# Fitting a minibinder to an NmrA-like domain

The target was an NmrA-like domain-containing protein from rosids: MKEGCSKVCVTGASGCIASSLVKKLLAKGHSVHATLRDLKNESKVSLLKSLPQSEGKLVLFEADIYNPNDFDLAIEGYEFVFHQYKNTSEAAVAASKSIALSCVRAGTVKRLIYIASVVSASSLNKISVRLLLE

The starting design was a minibinder of 77 residues: QFEFEVEGARGAIAVIDMREDPPRPVQLLALDPGEPTIRRIRPPGASDPAPDAIFNDDDMRFLRDRLRDELRAAANQ

Computed backbone of the complex, before any changes:
């Protein structure tokens, strides 16, 4: 029985956590959509395409957090979405909202997983997650 | 619409159930690189999270470990 074979989208796949996640998902037999800000970054594209089991299972998309509708194609028809953001900037919050809205529009997404961090804010001892979906 | 804050944490993993209308968080984990244990935070109105094929306890440990490593690397900068 081939349980766990799912359709998974990973945003920002050139990041350390994201690329490791893509590798793990492919090893488990999942179909993966991975987004990169710039498909002309040949080193990052080559790295992802060289992952084991990527052939036929990994599709790369160009998507920029400053373009709110860029993620629709990567998410459409997919069941799980992983999104990492490292800052609490207005842009990072807007990108998280855009990802959540794309998931709602797709109608197929079961779970959205945010991986959030505050890496440089020495005055902050807390992290905020705001999900404004209306 | 919902929002939460976690004091004393520099990282978090939030799992959102998109099958709900409106979508709602079903699991929240907080991570501080100086803290040996992860804090599990129950979102308002949430029951115990149900594992599924893609997001089981092993997957959560994988993400937690990667995030902790990233936070520790950032703290050393």
């Amino acid at each position: 029985m081939k349980e766990g074979c799912s359709k998974v989208c990973v945003t920002g796949a050139s990041g350390c956590i994201a690329s490791s996640l893509v590798k793990k998902l492919l090893a488990k037999g999942h179909s993966v959509h991975a987004t990169l800000r710039d498909l002309k970054n040949e080193s990052k594209v080559s790295l992802l395409k060289s992952l084991p089991q990527s052939e036929g299972k990994l599709v790369l998309f160009e998507a920029d957090i400053y373009n709110p509708n860029d993620f629709d194609l990567a998410i459409e028809g997919y069941e799980f979405v992983f999104h990492q953001y490292k800052n609490t900037s207005e842009a990072a919050v807007a990108a998280s909202k855009s990802i959540a809205l794309s998931c709602v529009r797709a109608g197929t997404v079961k779970r959205l997983i945010y991986i959030a961090s505050v890496v440089s804010a020495s005055s902050l001892n807390k992290i905020s997650v705001r999900l404004l979906l209306e | 619409q919902f929002e939460f804050e976690v004091e004393g944490a520099r990282g978090a993993i939030a799992v959102i159930d998109m099958r709900e209308d409106p979508p709602r968080p079903v699991q929240l984990l907080a991570l501080d690189p100086g803290e040996p244990t992860i804090r599990r935070i129950r979102p308002p109105g949430a029951s115990d999270p149900a594992p599924d094929a893609i997001f089981n306890d092993d997957d959560m440990r994988f993400l937690r470990d990667r995030l902790r490593d990233e936070l520790r690397a950032a703290a050393n900068q």

The site combined target strands with a neighbouring helix. In the starting model, the binder's first strand paired with the target segment from N125 to L131, and its second strand with the segment from L112 to V118. A binder loop lay over target F80, F82 and R111, and the binder's helix ran past target I17, L21 and K24 toward Q84 and K86.

All structures and outcomes here were computed, so each verdict describes the quality of a predicted interface, untested by experiment. Each mutant was compared with the parent sequence, meaning the best design up to that point. Replacements came in pairs, which limited what could be attributed to either one.

## The strands and the N-terminus

The first mutant combined R to L at position 10 with D to Q at position 52, and its predicted affinity was about unchanged. L10 kept the backbone hydrogen bond to target V118 but could not supply arginine's side-chain bond. In the loop, Q52 gave up the aspartate's packing against target F80 and its salt bridge to R111. These side-chain contacts seemed dispensable in this setting, and the starting design remained the parent sequence.

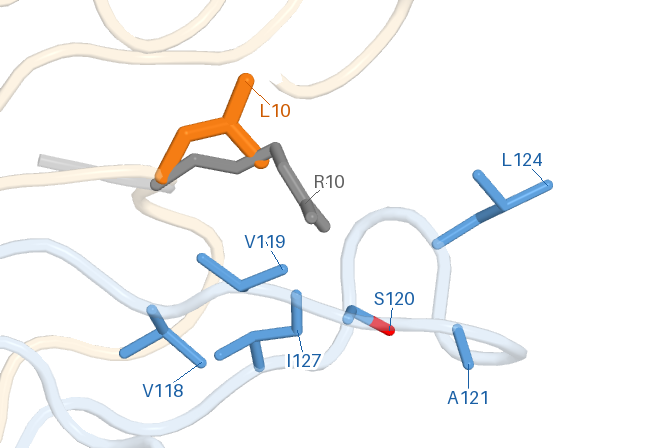
R to L at position 10 near target V118, V119 and L124, with the old side chain in gray, the new one in orange and target residues in blue. These views use one predicted model apiece and draw its polar contacts as dashes; the text goes by what most predictions agree on, which may be fewer bonds.

V to L at position 6, with A to V at position 74, came out level in the prediction and was not kept. L6 paired with and rested against target I127 as valine had, while V74 in the helix still touched target V119. The larger hydrophobic side chains found no new partners.

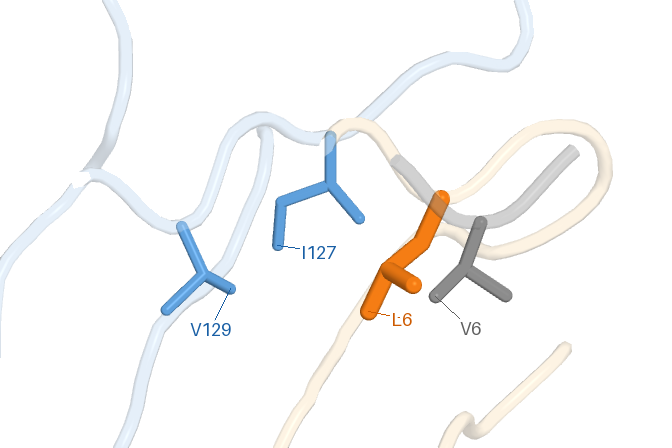
V to L at position 6, beside target I127 and V129.

With Q to G at position 1 and G to D at position 34, predicted affinity increased. Q1 had lain against target L132, whereas glycine only grazed L131 to L133. Loop position 34 had no lasting target contact in either form, and binder R10 lost its side-chain bond to target V118. The contacts did not explain the gain. Both replacements were carried forward.

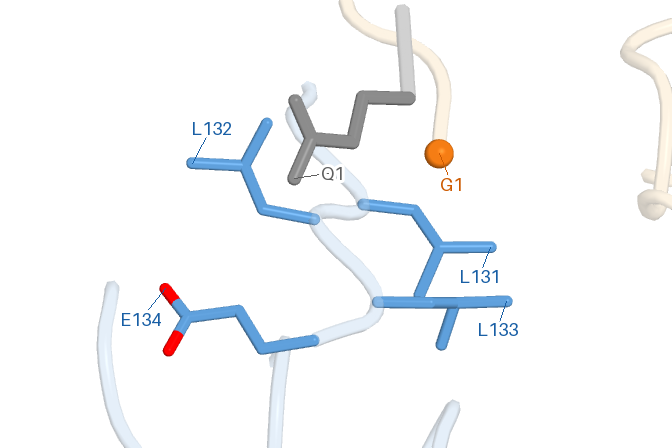
Q to G at position 1, with target residues L131 to E134.

G to D at position 1 and E to D at position 70 were together predicted to weaken binding. D1 gained packing against target L132 and L133 and a hydrogen bond to the L133 backbone, but brought a negative charge near target E134. In the helix, D70 still touched target I17 but lost glutamate's hydrogen bond to Q84 and salt bridge to K86. Charge repulsion, the shorter reach at position 70, or both could have been responsible.

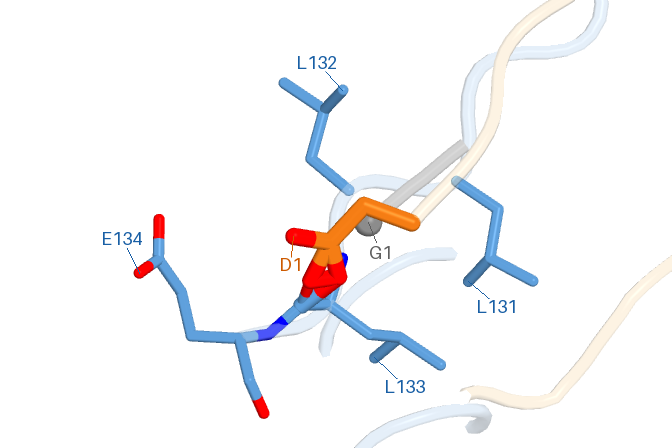
G to D at position 1, near target L132, L133 and E134.

## The loop over the target sheet and its neighbours

D to V at position 52, paired with F to T at position 55, made little difference to the prediction. Valine kept the contact with target F80 and lay against R111 in place of the salt bridge. Threonine retained target I113, lost F82 and hydrogen-bonded to R111. Binder I54 picked up the F82 contact, perhaps compensating for the missing ring. The parent sequence stayed as it was.

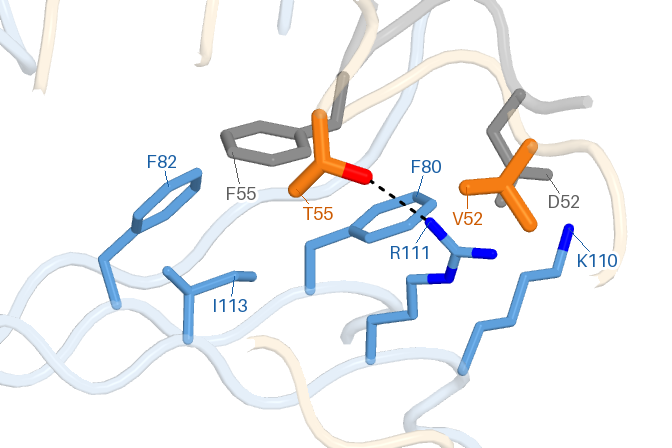
D to V at position 52 and F to T at position 55, with target F80, F82, R111 and I113.

Predicted affinity also held steady after D to E at position 17 and A to E at position 53, and neither was retained. D17 had only brushed target K110, while the longer E17 formed a salt bridge with R111. Position 53 stayed at the fringe of the interface. An added salt bridge was thus no guarantee of a better design.

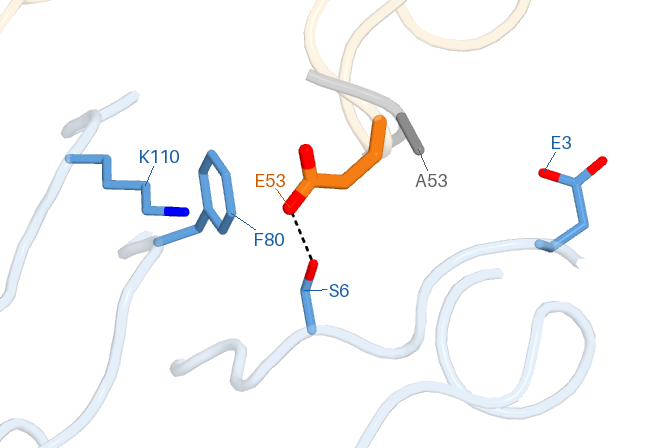
A to E at position 53, near target S6, F80 and K110.

The mutant with R to M at position 10 and A to R at position 14 came out behind in the prediction. M10 lost the backbone pairing with target V118. R14 kept alanine's pairing with target Y114 and reached N125, but binder F2 and F4 lost their backbone bonds to target L131 and V129. Since leucine had been tolerated at position 10, the bulky arginine at 14 may have disturbed the neighbouring strand, although it was not tested alone.

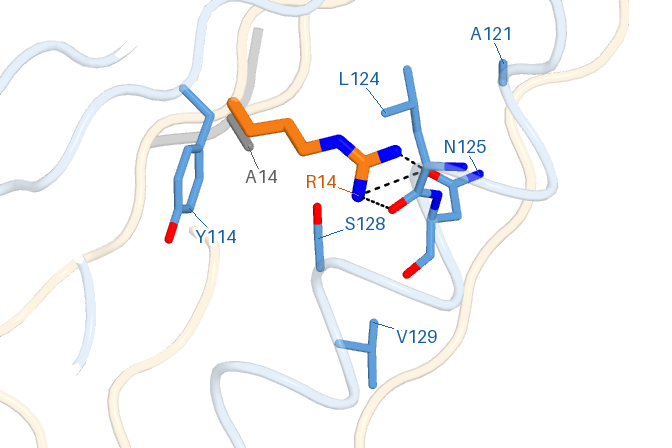
A to R at position 14, among target Y114, N125 and V129.

F to P at position 55, together with A to E at position 74, was predicted to strengthen binding. Proline stayed against target I113 while binder I54 took over the F82 contact and gained a backbone hydrogen bond to target R111. A74 had scarcely reached target V119, but E74 formed a salt bridge with K86, which binder E70 relinquished, and a backbone hydrogen bond to target S120. Binder D59 also paired with target K24. A stiffer loop and a well-placed acid were both plausible contributors, and this mutant became the parent sequence.

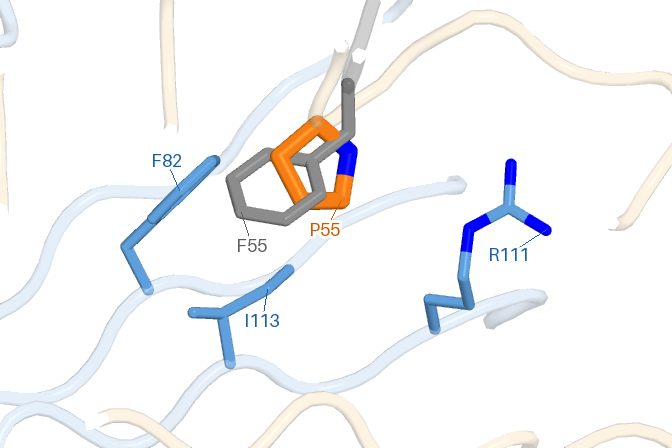
F to P at position 55, beside target F82, R111 and I113.

A to S at position 50 with I to P at position 54 roughly tied with the new parent sequence and was set aside. Neither residue at position 50 engaged the target consistently. P54 preserved isoleucine's contacts with target H30, F80, F82 and R111 and added S6, suggesting that this patch accepted either nonpolar shape.

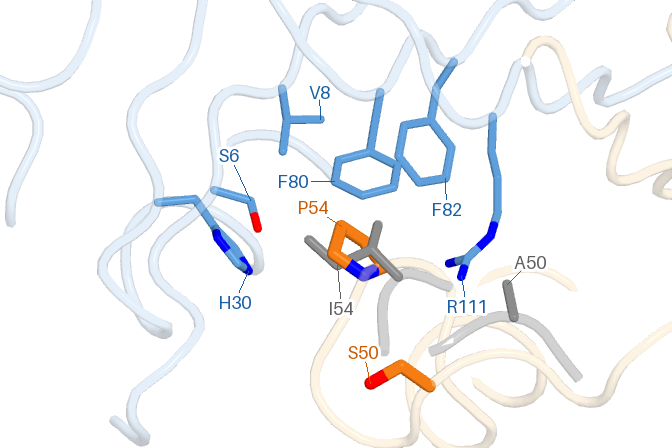
I to P at position 54 and A to S at position 50, with target S6, H30, F80 and F82.

## The helix and the first strand

Predicted affinity decreased with D to L at position 58 and E to I at position 70. D58 had formed a salt bridge with target K24, whereas leucine found no stable partner, and binder D59 lost its K24 bridge too. I70 kept the packing against target I17 but could not hydrogen-bond to Q84. Hydrophobic side chains appeared to be a poor exchange at one or both of these polar sites.

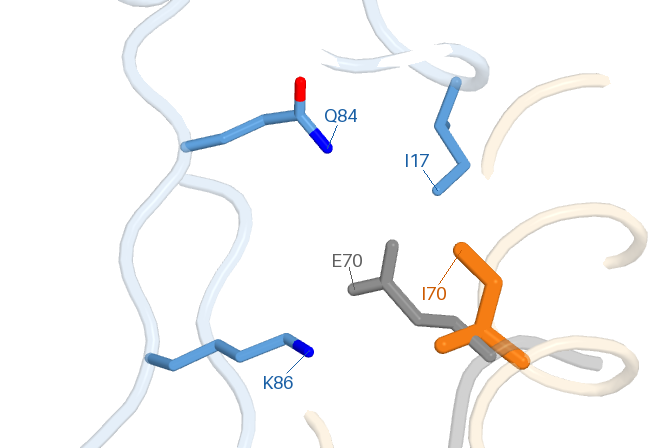
E to I at position 70, with target I17, Q84 and K86.

F to N at position 2 and E to D at position 74 left predicted binding much the same, so the parent sequence stood. N2 lay against target L131 as phenylalanine had, and also made a backbone bond to it. D74 traded the salt bridge with target K86 for further hydrogen bonding to S120, which may have offset the loss.

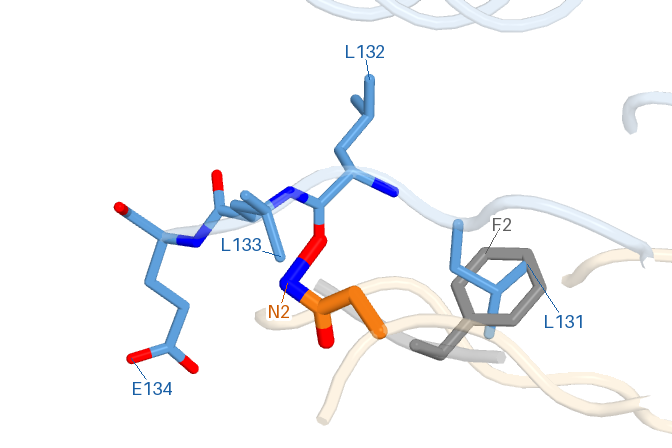
F to N at position 2, alongside target residues L131 to E134.

V to Q at position 6, combined with R to E at position 19, came out ahead in the prediction. V6 had made only marginal contact with target I127 in this parent sequence. Q6 formed a backbone bond to it, as did binder A9. E19 lay against target K110 just as arginine had, and although no salt bridge appeared, an acid probably suited the positive surroundings of K110 and R111. Better strand pairing or better charge matching could explain the result, and both replacements entered the parent sequence.

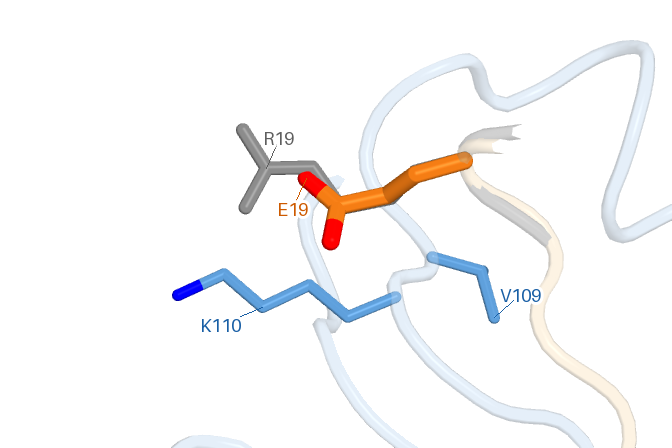
R to E at position 19, next to target V109 and K110.

The prediction hardly moved for F to I at position 62 with R to L at position 66, and the pair was not adopted. Isoleucine kept target K24 but lost the ring's contacts with S20 and L21. L66 maintained arginine's packing against target I17 and added S20, so one helical turn may have partly covered for the other.

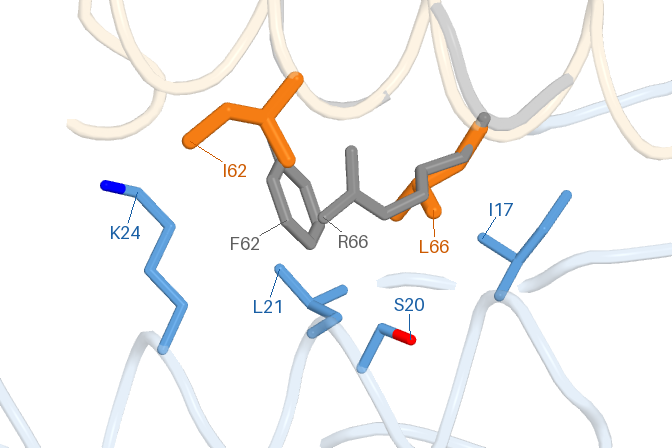
R to L at position 66 and F to I at position 62, facing target I17, S20, L21 and K24.

A mutant carrying F to Y at position 2 and E to L at position 70 was inferior by the score. Tyrosine held the backbone bond to target L131 but lost phenylalanine's packing against V129 and L131. L70 touched target I17 without bonding to Q84. Aspartate, isoleucine and leucine at position 70 had all lost that bond in mutants that fell behind, which suggested that it mattered, though each had a companion replacement.

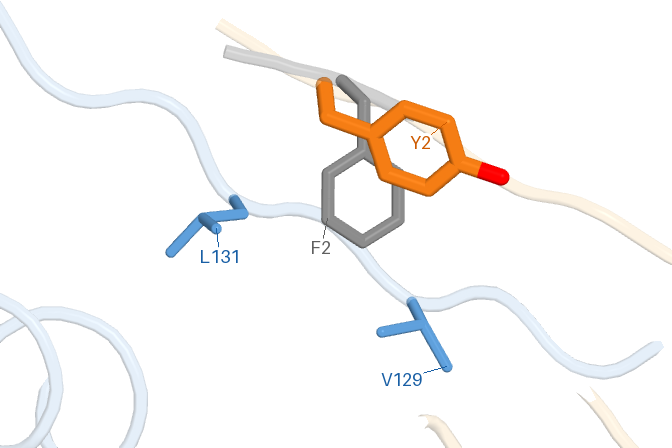
F to Y at position 2, beside target V129 and L131.

Q to V at position 6 plus E to Q at position 74 gave a lower predicted affinity. V6 kept its own backbone bond to target I127, but binder A9 lost its bonds to K126 and I127. The neutral Q74 made a backbone hydrogen bond to target S120 and left the K86 salt bridge to binder E70. Because D74 had given up that bridge without an evident penalty, looser strand pairing was a reasonable suspect, though the lost charge could also have counted.

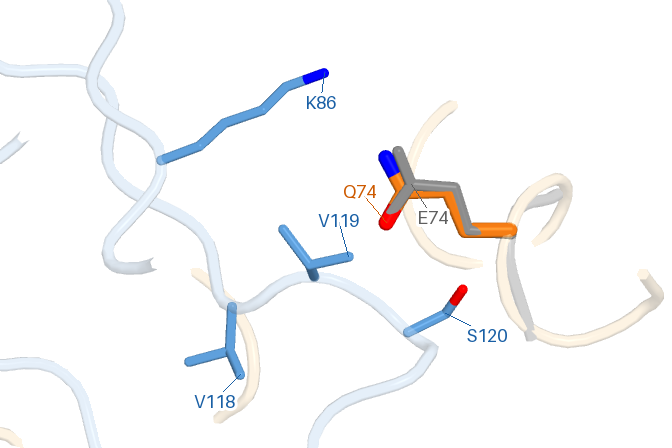
E to Q at position 74, near target K86, V119 and S120.

## The paired strands and flanking loops

R to H at position 10 and I to Q at position 16 were predicted to weaken binding greatly. Histidine stayed on target V118 but lost arginine's hydrogen bonds to the backbone of V119 and L124. I16 had nestled against target L112, Y114 and L131; glutamine kept the backbone pairing and hydrogen-bonded to Y114, but lost all of that packing. The binder shifted on the target, and its F2 came away from target L131. Placing a polar group in a hydrophobic cluster was a likely cause.

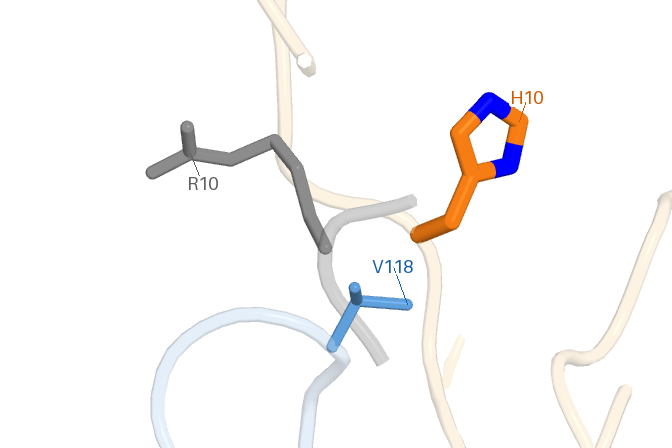
R to H at position 10 beside target V118, with the old binder superimposed on the new pose.

Predicted affinity fell sharply with E to R at position 5 and P to Q at position 23. E5 had rested against target K126 and S128 and formed a salt bridge with the lysine, whereas R5 set a positive charge beside it. Q23 exchanged proline's packing against target L131 and L133 for a hydrogen bond to the L133 backbone. Binder Q6 and A9 also lost backbone bonds, consistent with repulsion or lost packing loosening the strand.

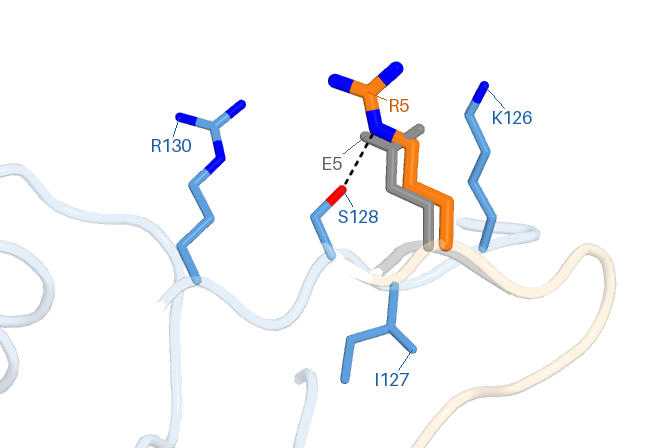
E to R at position 5, opposite target K126, S128 and R130.

G to N at position 11, with A to G at position 53, came out far behind in the prediction. G11 had lightly touched target A116, S117 and I127. Asparagine added a hydrogen bond to the backbone of target V118, but binder A9 and R10 lost bonds to target K126 and V119. Position 53 lost only a glancing contact with target R111. A side chain at position 11 may have crowded its neighbours, or glycine may have made the loop too flexible.

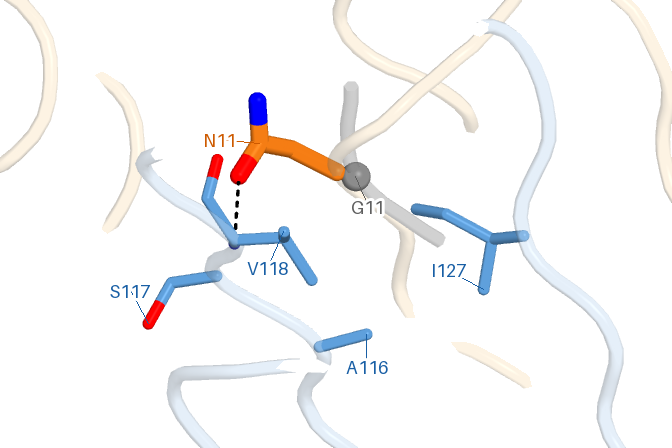
G to N at position 11, among target A116, S117, V118 and I127.

For Q to V at position 6 with P to F at position 55, predicted affinity was lower. V6 again kept its backbone bond to target I127 while binder A9 lost its own. Proline had touched both target F82 and I113, but phenylalanine touched only F82, and binder I54 lost its contact there. Both returns to valine thus pointed to an indirect role for Q6 in strand pairing, without isolating it.

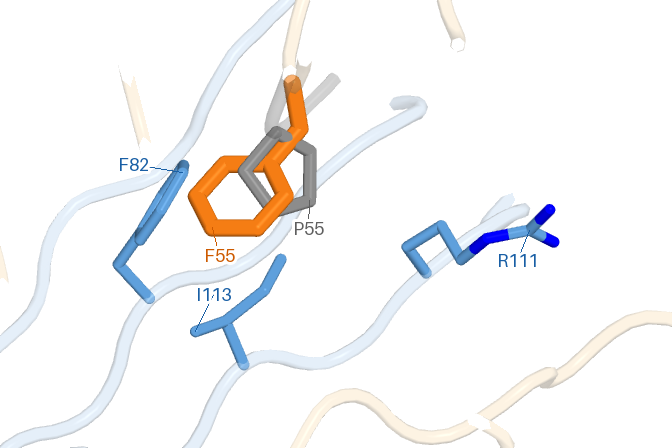
P to F at position 55, with target F82, R111 and I113.

## The whole interface

The best design overall carried Q to G at position 1, V to Q at 6, R to E at 19, G to D at 34, F to P at 55 and A to E at 74. It came out far ahead of the start in the prediction, and its interface was modelled with confidence.

Its sequence was: GFEFEQEGARGAIAVIDMEEDPPRPVQLLALDPDEPTIRRIRPPGASDPAPDAIPNDDDMRFLRDRLRDELRAEANQ

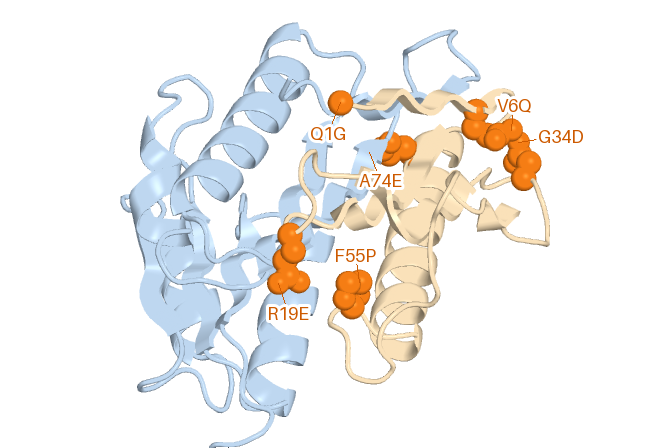
The final complex, with the target in pale blue, the binder in pale orange and side chains that differ from the start as orange spheres.

The predictions favored a binder with both strands closely paired to the target, through the backbones of binder positions 2, 4, 6, 8 and 9 on one side and 10, 12, 14, 16 and 18 on the other. Hydrophobic F4, I16, M18 and P23 supplied packing around that framework, and glutamine at position 6 accompanied better pairing. The favored designs kept positions 11 and 14 small.

Over target F80, F82 and I113, the preferred loop had nonpolar residues, with isoleucine or proline at position 54 and proline at 55. Binder L63 and L67 covered target L21 and I17, while positions 62 and 66 allowed some exchange. Acids faced the target's lysines: binder E5 at K126, E19 at K110, D58 and D59 at K24, and E74 at K86. Glutamate was the only residue tried at position 70 that bonded to target Q84.

Within the limits of paired replacements, the predictions argued against a positive charge at position 5, added bulk at 11 or 14, a polar residue at 16, and a shorter or hydrophobic side chain at 70. New side-chain hydrogen bonds did not rescue mutants whose strand pairing had loosened.